Q: The target is a bacterial GrpB family protein: MSRRVVLVDYDPQWPLEYAAERQRLLAAIGPWLVAIEHIGSTSVPGLAAKPIIDIMAAVAQLSHATSCIEPLRALGYEYLPEVERFIPERRYFRKLHGEEHTHHLHMVEYNSPFWQRHLLFRDYLRAHPATAQEYARLKRALAVRFPNDVAAYTDAKTAFIRGIEAQAAHWSAQGRPAPVDDA

The starting design is a 63-residue minibinder: QSEEEIDKAKSLKDLLALAEKLLPEEKKEVREAFKKAIEVDIDNDFDFESIKENFRKELKKIQ

This is the structural model for those sequences.
Amino acid sequence: MSRRVVLVDYDPQWPLEYAAERQRLLAAIGPWLVAIEHIGSTSVPGLAAKPIIDIMAAVAQLSHATSCIEPLRALGYEYLPEVERFIPERRYFRKLHGEEHTHHLHMVEYNSPFWQRHLLFRDYLRAHPATAQEYARLKRALAVRFPNDVAAYTDAKTAFIRGIEAQAAHWSAQGRPAPVDDA
Amino acid sequence: QSEEEIDKAKSLKDLLALAEKLLPEEKKEVREAFKKAIEVDIDNDFDFESIKENFRKELKKIQ
Repeated sequence: MSRRVVLVDYDPQWPLEYAAERQRLLAAIGPWLVAIEHIGSTSVPGLAAKPIIDIMAAVAQLSHATSCIEPLRALGYEYLPEVERFIPERRYFRKLHGEEHTHHLHMVEYNSPFWQRHLLFRDYLRAHPATAQEYARLKRALAVRFPNDVAAYTDAKTAFIRGIEAQAAHWSAQGRPAPVDDA
Repeated sequence: QSEEEIDKAKSLKDLLALAEKLLPEEKKEVREAFKKAIEVDIDNDFDFESIKENFRKELKKIQ
């Protein structure tokens, strides 16, 4: 993975970009959608991220994704069926402006493990700004260390992300208490 | 053999190198799909073990 690591400071326009795209998606594929969520690092206030809006769209059955292909293409989304063989629980689409990816769409079954895991991660970081800032600091340091090696950058984040996942699971099991004395 | 090599992989970098080794030119389509899956997955670092397991399963299908 000799690709450039792209990381920018949190942009408060990202939720607005998501909201605009959500409306377009609802108009085009709304009959198939059980739910739609902003996920990934751009969904967490204050968190530095690659400036791509990750959207998770839930369907009742993953086979319904076939009916979404043409309406999504009309919105500028490319369907990438070749990647599903490695993540079979997801159908993946991407939207570009010029050569730059602007939106990634992850279509999954509602309440599937993929759905639950990504929302829990997002919700935990939203509720724990100090942890989100620790993650942002880690990403900035790793982007300096591995500026042209996305695989090394990704590998180096893994332990921190798994730590967040463990904290999020514990937090959720306790009823999602508000953070106190966390600092 | 190949399963043992997969078991030894400890990073996405290891898996990518292994894909180059185990998926030669006649299986280029699978190799490139694997690389693309890693590149475009928003949280592929969540799931190194799942990616590794799905790589193992895919190799079984094409052998």

How does it sit?

A: All structures here are computed, and the verdicts on binding come from those models, not from measurements. The binder's third helix lies across target Val83, Phe86 and Ile87. Its second helix meets target Met1 and Asp155, and its fourth meets Arg85 and Phe86.

Q: Binder Lys13 pairs with target Asp149, and binder Glu58 with Arg85. Does K13F+E58N leave predicted binding unchanged?

A: No, it goes down. Phe13 keeps a backbone hydrogen bond to target Asp155, and Asn58 still touches Arg85 and Phe86. Neither is charged, and the lost salt bridges probably explain the drop.

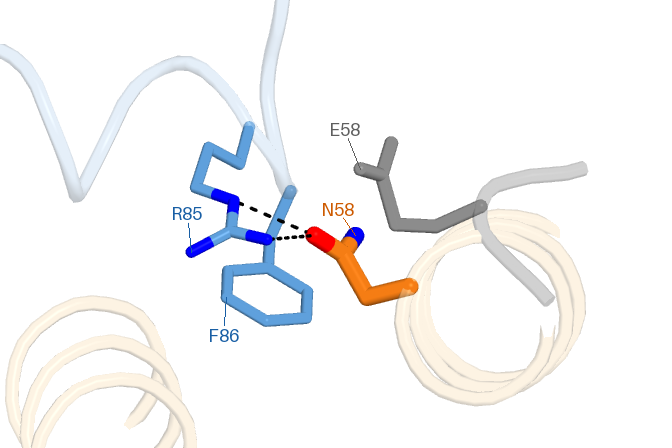
E58N beside target Arg85 and Phe86, with the old side chain gray, the new one orange and the target blue. Throughout, dashed lines are the polar contacts of just the one model drawn; the text counts only contacts that most of the models share.

Q: Binder Glu39 pairs with target Arg3. Does K13D+E39V, which also replaces the lysine facing Asp149, leave predicted binding intact?

A: No, it impairs it severely, leaving no reliable pose. Aspartate may repel target Asp149, and valine cannot pair with Arg3.

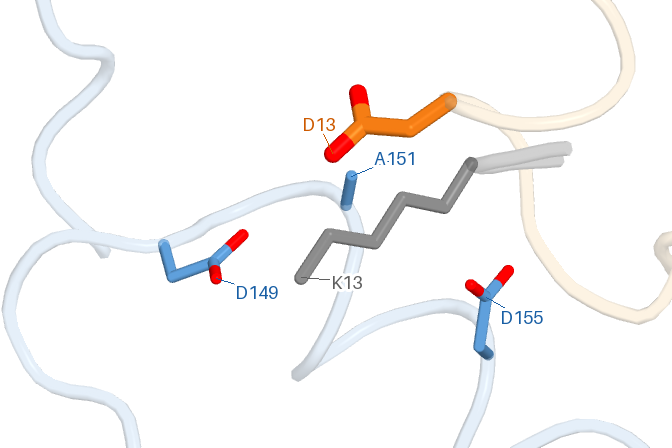
K13D with target Asp149, Ala151 and Asp155.

Q: Binder Leu16 rests on target Met1, and Glu49 grazes target Arg162. With L16Y+E49T, would predicted binding get stronger?

A: No, it would stay about the same. Both replacements keep those contacts, suggesting some tolerance here.

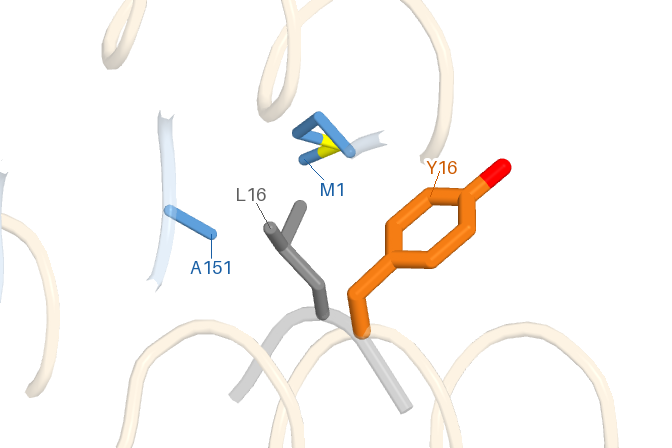
L16Y with target Met1 and Ala151.

Q: Binder Ala33 touches target Glu82. Is predicted binding lower or higher after A33I+E39K, which also replaces Arg3's partner?

A: Lower. Ile33 adds contact with target Phe86, but Lys39 puts a positive charge beside Arg3, a plausible cost.

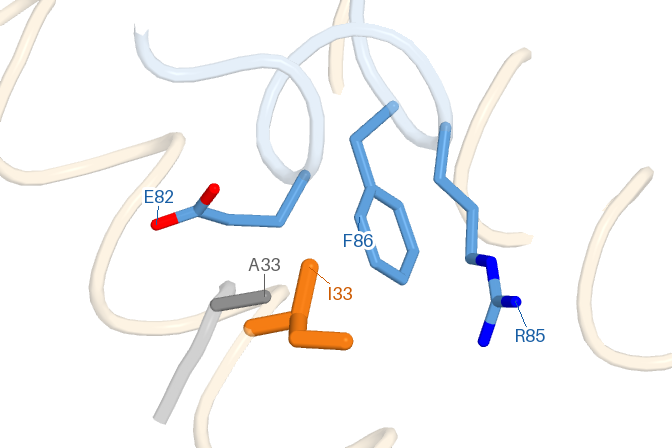
A33I with target Glu82, Arg85 and Phe86.

Q: Binder Leu12 lies against target Thr154 and Asp155, while Val30 brushes Arg85 and Phe86. Does L12M+V30I leave predicted binding unchanged?

A: Yes, essentially. Met12 loses Thr154 but keeps the backbone hydrogen bond to Asp155, and Ile30 remains peripheral. Both swaps preserve nonpolar character.

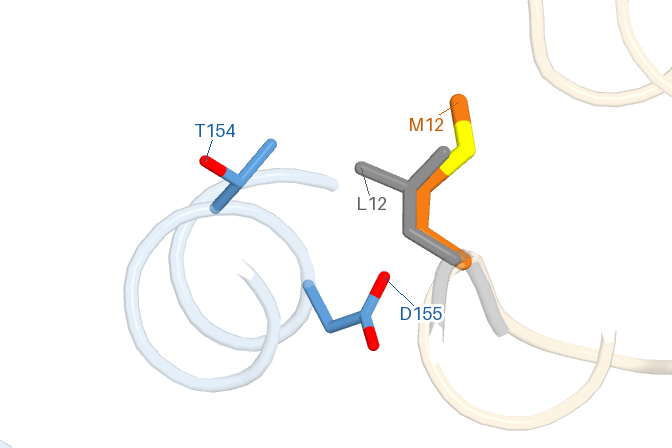
L12M with target Thr154 and Asp155.

Q: Binder Lys36 touches target Leu80 and Val83 and pairs with Glu82; binder Asp43 has no steady partner. Does K36P+D43S leave predicted binding intact?

A: No, it suffers badly, and no dependable pose emerges. Proline may disrupt the third helix, though the serine could contribute.

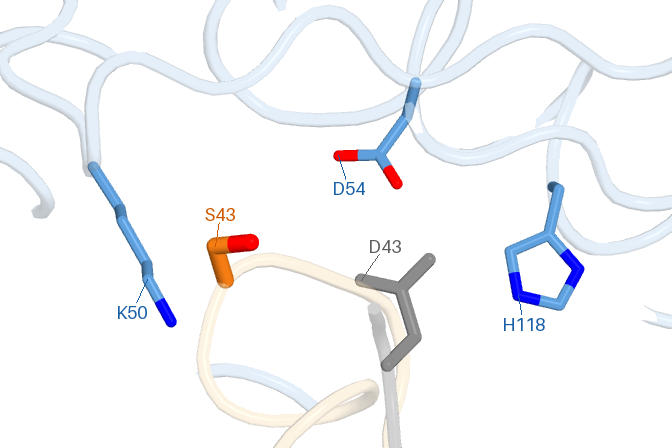
D43S overlaid on the earlier pose, with target Lys50, Asp54 and His118.

Q: Binder Asp45 pairs with target Lys157, as Glu58 does with Arg85. With D45R+E58D, would predicted binding strengthen?

A: No, it would weaken. Both salt bridges disappear. Arg45 has the wrong charge for target Lys157, and Asp58 is probably too short to pair with Arg85.

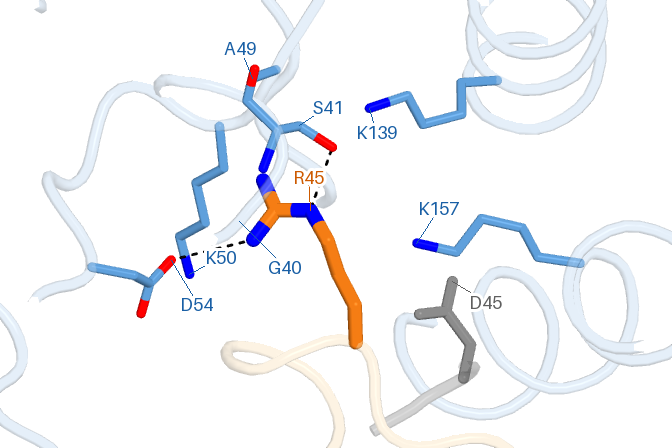
D45R near target Lys50, Asp54 and Lys157, with the old binder overlaid on the new pose.

Q: Binder Leu16 touches target Met1, while Asp41 touches Ile87 and pairs with Arg90. Is predicted binding lower or higher after L16I+D41Y?

A: Higher, so this becomes the reference. Ile16 keeps Met1, and Tyr41 finds no steady partner. However, binder Ala37 and Val40 now reach target Ile87, and binder Asp45 pairs with Arg90. The benefit may be indirect, and neither change can be credited alone.

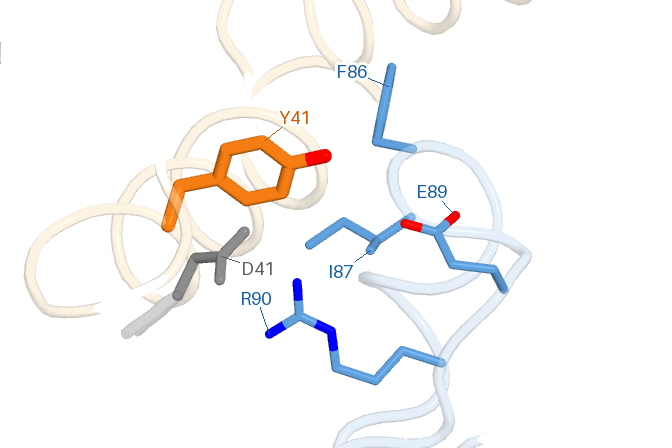
D41Y with target Phe86, Ile87, Glu89 and Arg90.

Q: Binder Leu12 touches target Thr154 and Asp155. Binder Lys36 pairs with Glu82 but sits near Arg94. Does L12V+K36L leave predicted binding unchanged?

A: No, it rises sharply, and both changes carry forward. Val12 contacts target Ala151 and Asp155. Leu36 lies against Leu80, Glu82 and Val83, while binder Val30 and Ala33 settle onto Phe86. Leucine plausibly suits this largely nonpolar patch and removes repulsion from Arg94, though valine's share is unknown.

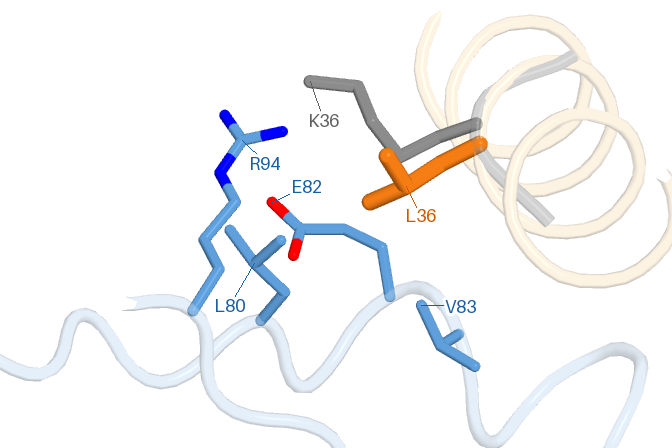
K36L with target Leu80, Glu82, Val83 and Arg94.

Q: Binder Ala33 now touches target Glu82, Arg85 and Phe86, with Leu36 alongside on Leu80 and Val83. Does A33Y+L36H leave predicted binding intact?

A: No, it falls steeply, with no trustworthy pose. Tyrosine may crowd the space, and histidine is more polar than leucine.

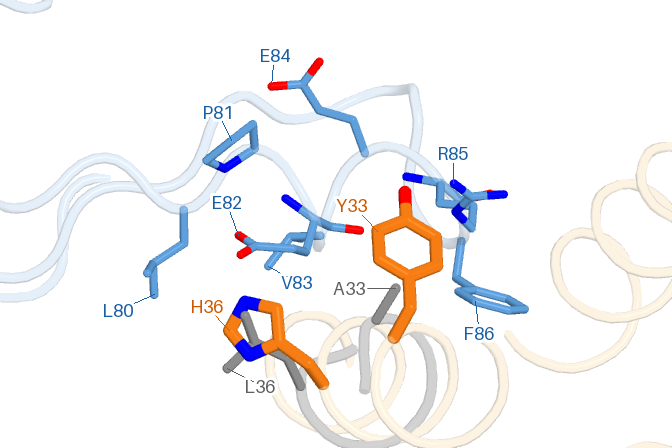
A33Y+L36H overlaid on the earlier pose, with target Leu80 through Phe86.

Q: Binder Ala19, in the second helix, makes no steady target contact. With A19G, would predicted binding get stronger?

A: Yes, and this is the new reference. Gly19 makes no steady contact either, but binder Val12 reaches target Thr154, Tyr41 hydrogen-bonds to Thr158, and Asp43 pairs with Arg3. A small shift in the binder's packing might be responsible; the contacts don't show how.

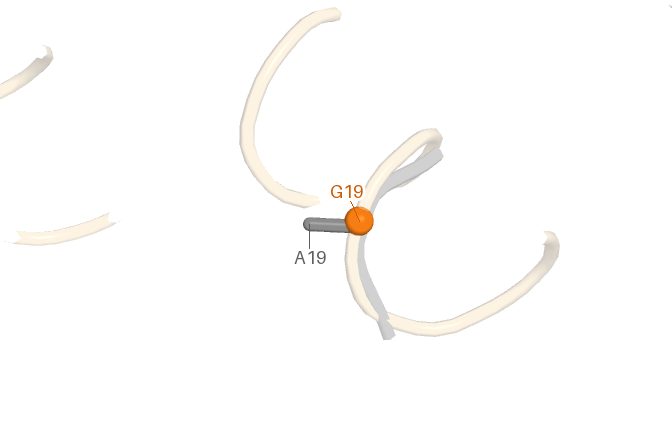
A19G, with no target residue close enough to draw.

Q: Binder Asp47 now pairs with target Arg90, while Ile51 touches Ile87 and forms a backbone hydrogen bond with Phe86. Is predicted binding lower or higher after D47K+I51H?

A: Much lower, and the binder shifts. Lys47 ends up near target Lys157, a like charge, and His51 touches Ile87 without the backbone bond. Either loss could loosen the hold.

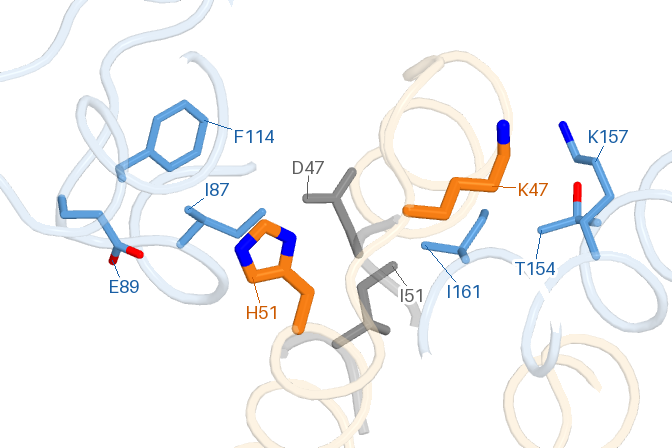
D47K+I51H near target Ile87, Thr154 and Lys157, with the old binder overlaid on the new pose.

Q: Binder Ile42 now touches target Val150, and Ile51 has its bond to Phe86. Does I42Y+I51F leave predicted binding unchanged?

A: No, it goes down. Tyr42 adds target Ala151, and Phe51 lies against Phe86 and Ile87, but the backbone bond disappears, as it did with histidine. Rings may fit poorly at position 51.

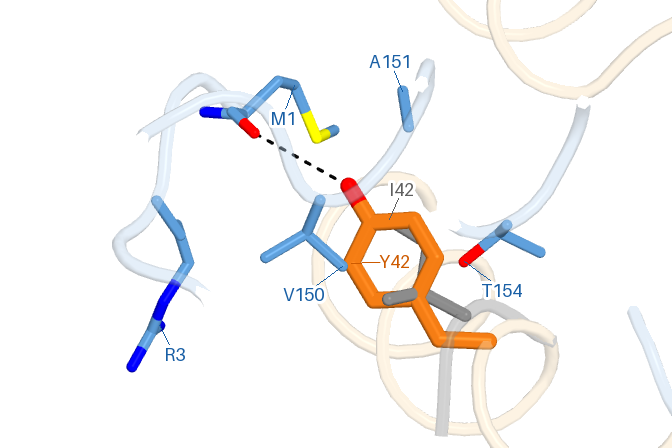
I42Y with target Val150, Ala151 and Thr154.

Q: Binder Val30 touches target Arg85 and Phe86, and Asn54 touches Phe86 and Pro88. Does V30L+N54R leave predicted binding intact?

A: No, it impairs it. Those contacts persist, and Arg54 even hydrogen-bonds to target Arg85's backbone. Elsewhere, binder Tyr41 loses Thr154 and Thr158, and binder Asn44 loses His106. The local contacts don't explain why.

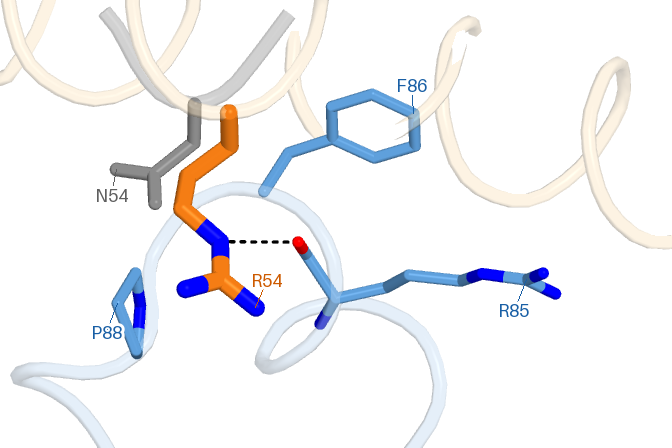
N54R with target Arg85, Phe86 and Pro88.

Q: Binder Lys13 now holds only its backbone bond to target Asp155, and Glu39 only touches Met1. With K13R+E39Q, would predicted binding strengthen?

A: No, it would stay about the same. Arg13 retains the bond and the charge, while Gln39 hydrogen-bonds to target Arg3. Neither has a salt bridge to lose in this reference, which may explain the tolerance.

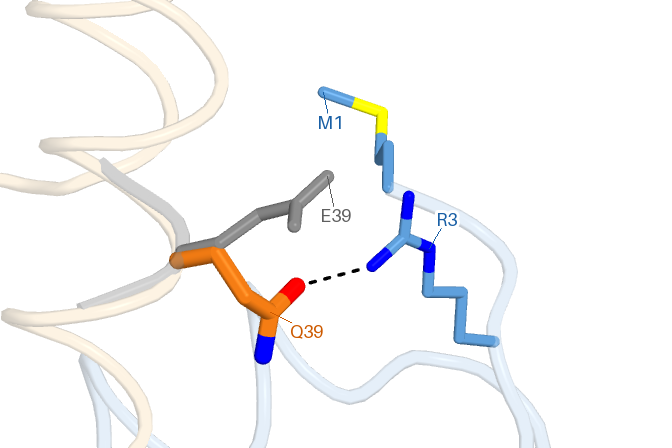
E39Q with target Met1 and Arg3.

Q: Binder Asn54 and Phe55 both touch target Phe86. Is predicted binding lower or higher after N54M+F55V?

A: Far lower, with a shifted pose. Met54 keeps target Phe86 but loses Pro88, and Val55 makes no steady contact. Removing the aromatic ring may undermine the pocket around Phe86.

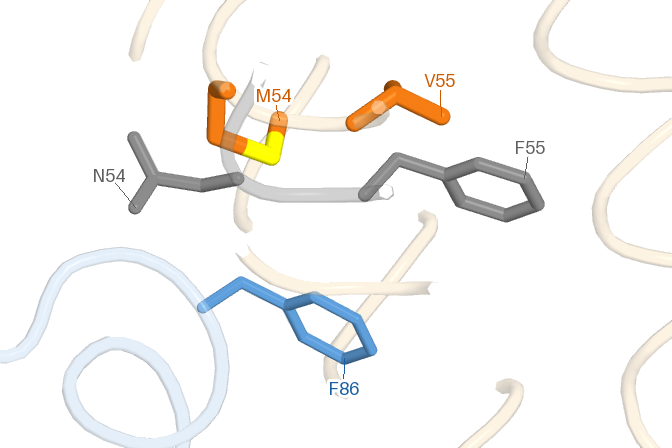
N54M+F55V beside target Phe86, with the old binder overlaid on the new pose.

Q: Binder Val12 touches target Ala151, Thr154 and Asp155, while Ala17 has no steady partner. Does V12D+A17E leave predicted binding unchanged?

A: No, it drops sharply and the binder moves. Asp12 only skims target Thr154 and Asp155, Glu17 finds no partner, and the backbone bonds to Asp155 are lost. Repulsion between the aspartates is a likely cause.

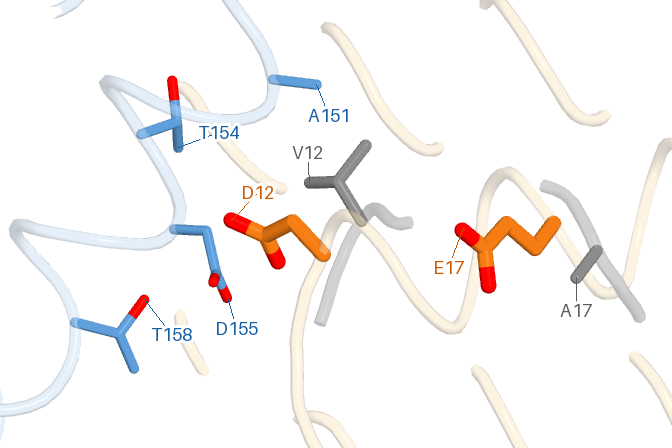
V12D+A17E with target Ala151, Thr154, Asp155 and Thr158.

Q: Which design comes out best?

A: The one carrying L12V+L16I+A19G+K36L+D41Y, predicted to bind far better than the start, with a confidently modelled interface.

Its sequence is: QSEEEIDKAKSVKDLIALGEKLLPEEKKEVREAFKLAIEVYIDNDFDFESIKENFRKELKKIQ

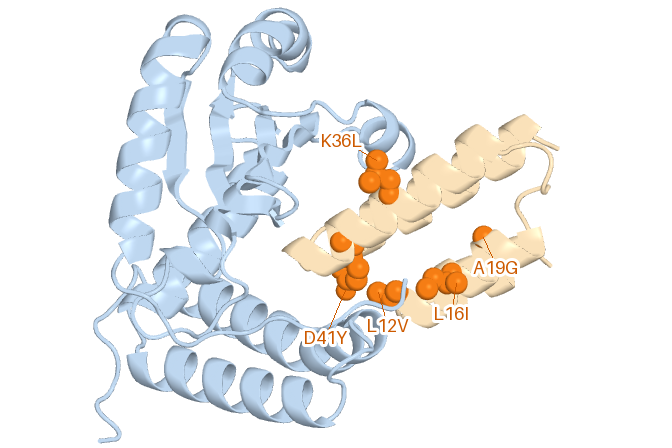
The final complex, with the target pale blue, the binder pale orange and changed side chains as orange spheres.

Q: What does this target want from a binder?

A: The predictions favor nonpolar cover over target Leu80, Val83, Phe86 and Ile87, supplied by binder Val30, Phe34, Leu36, Val40, Ile51 and Phe55, with small alanines at 33 and 37. Nonpolar position 12 and positive position 13 suit the site where the binder's backbone bonds to target Asp155.

Acidic side chains are favored at binder 43, 45, 47 and 58, facing target Arg3 and Lys50, Lys157, Arg90 and Arg85, respectively. Binder Phe46 rests against target His118, Phe121 and Ile161, though no round tests it. Gly19 appears to help indirectly.

The models argue against acids at binder 12 or 13, positive charges at 39, 45 or 47, proline in the third helix, rings at 33 or 51, and smaller side chains at 55 or 58. These warnings come from paired changes, so each remains an inference.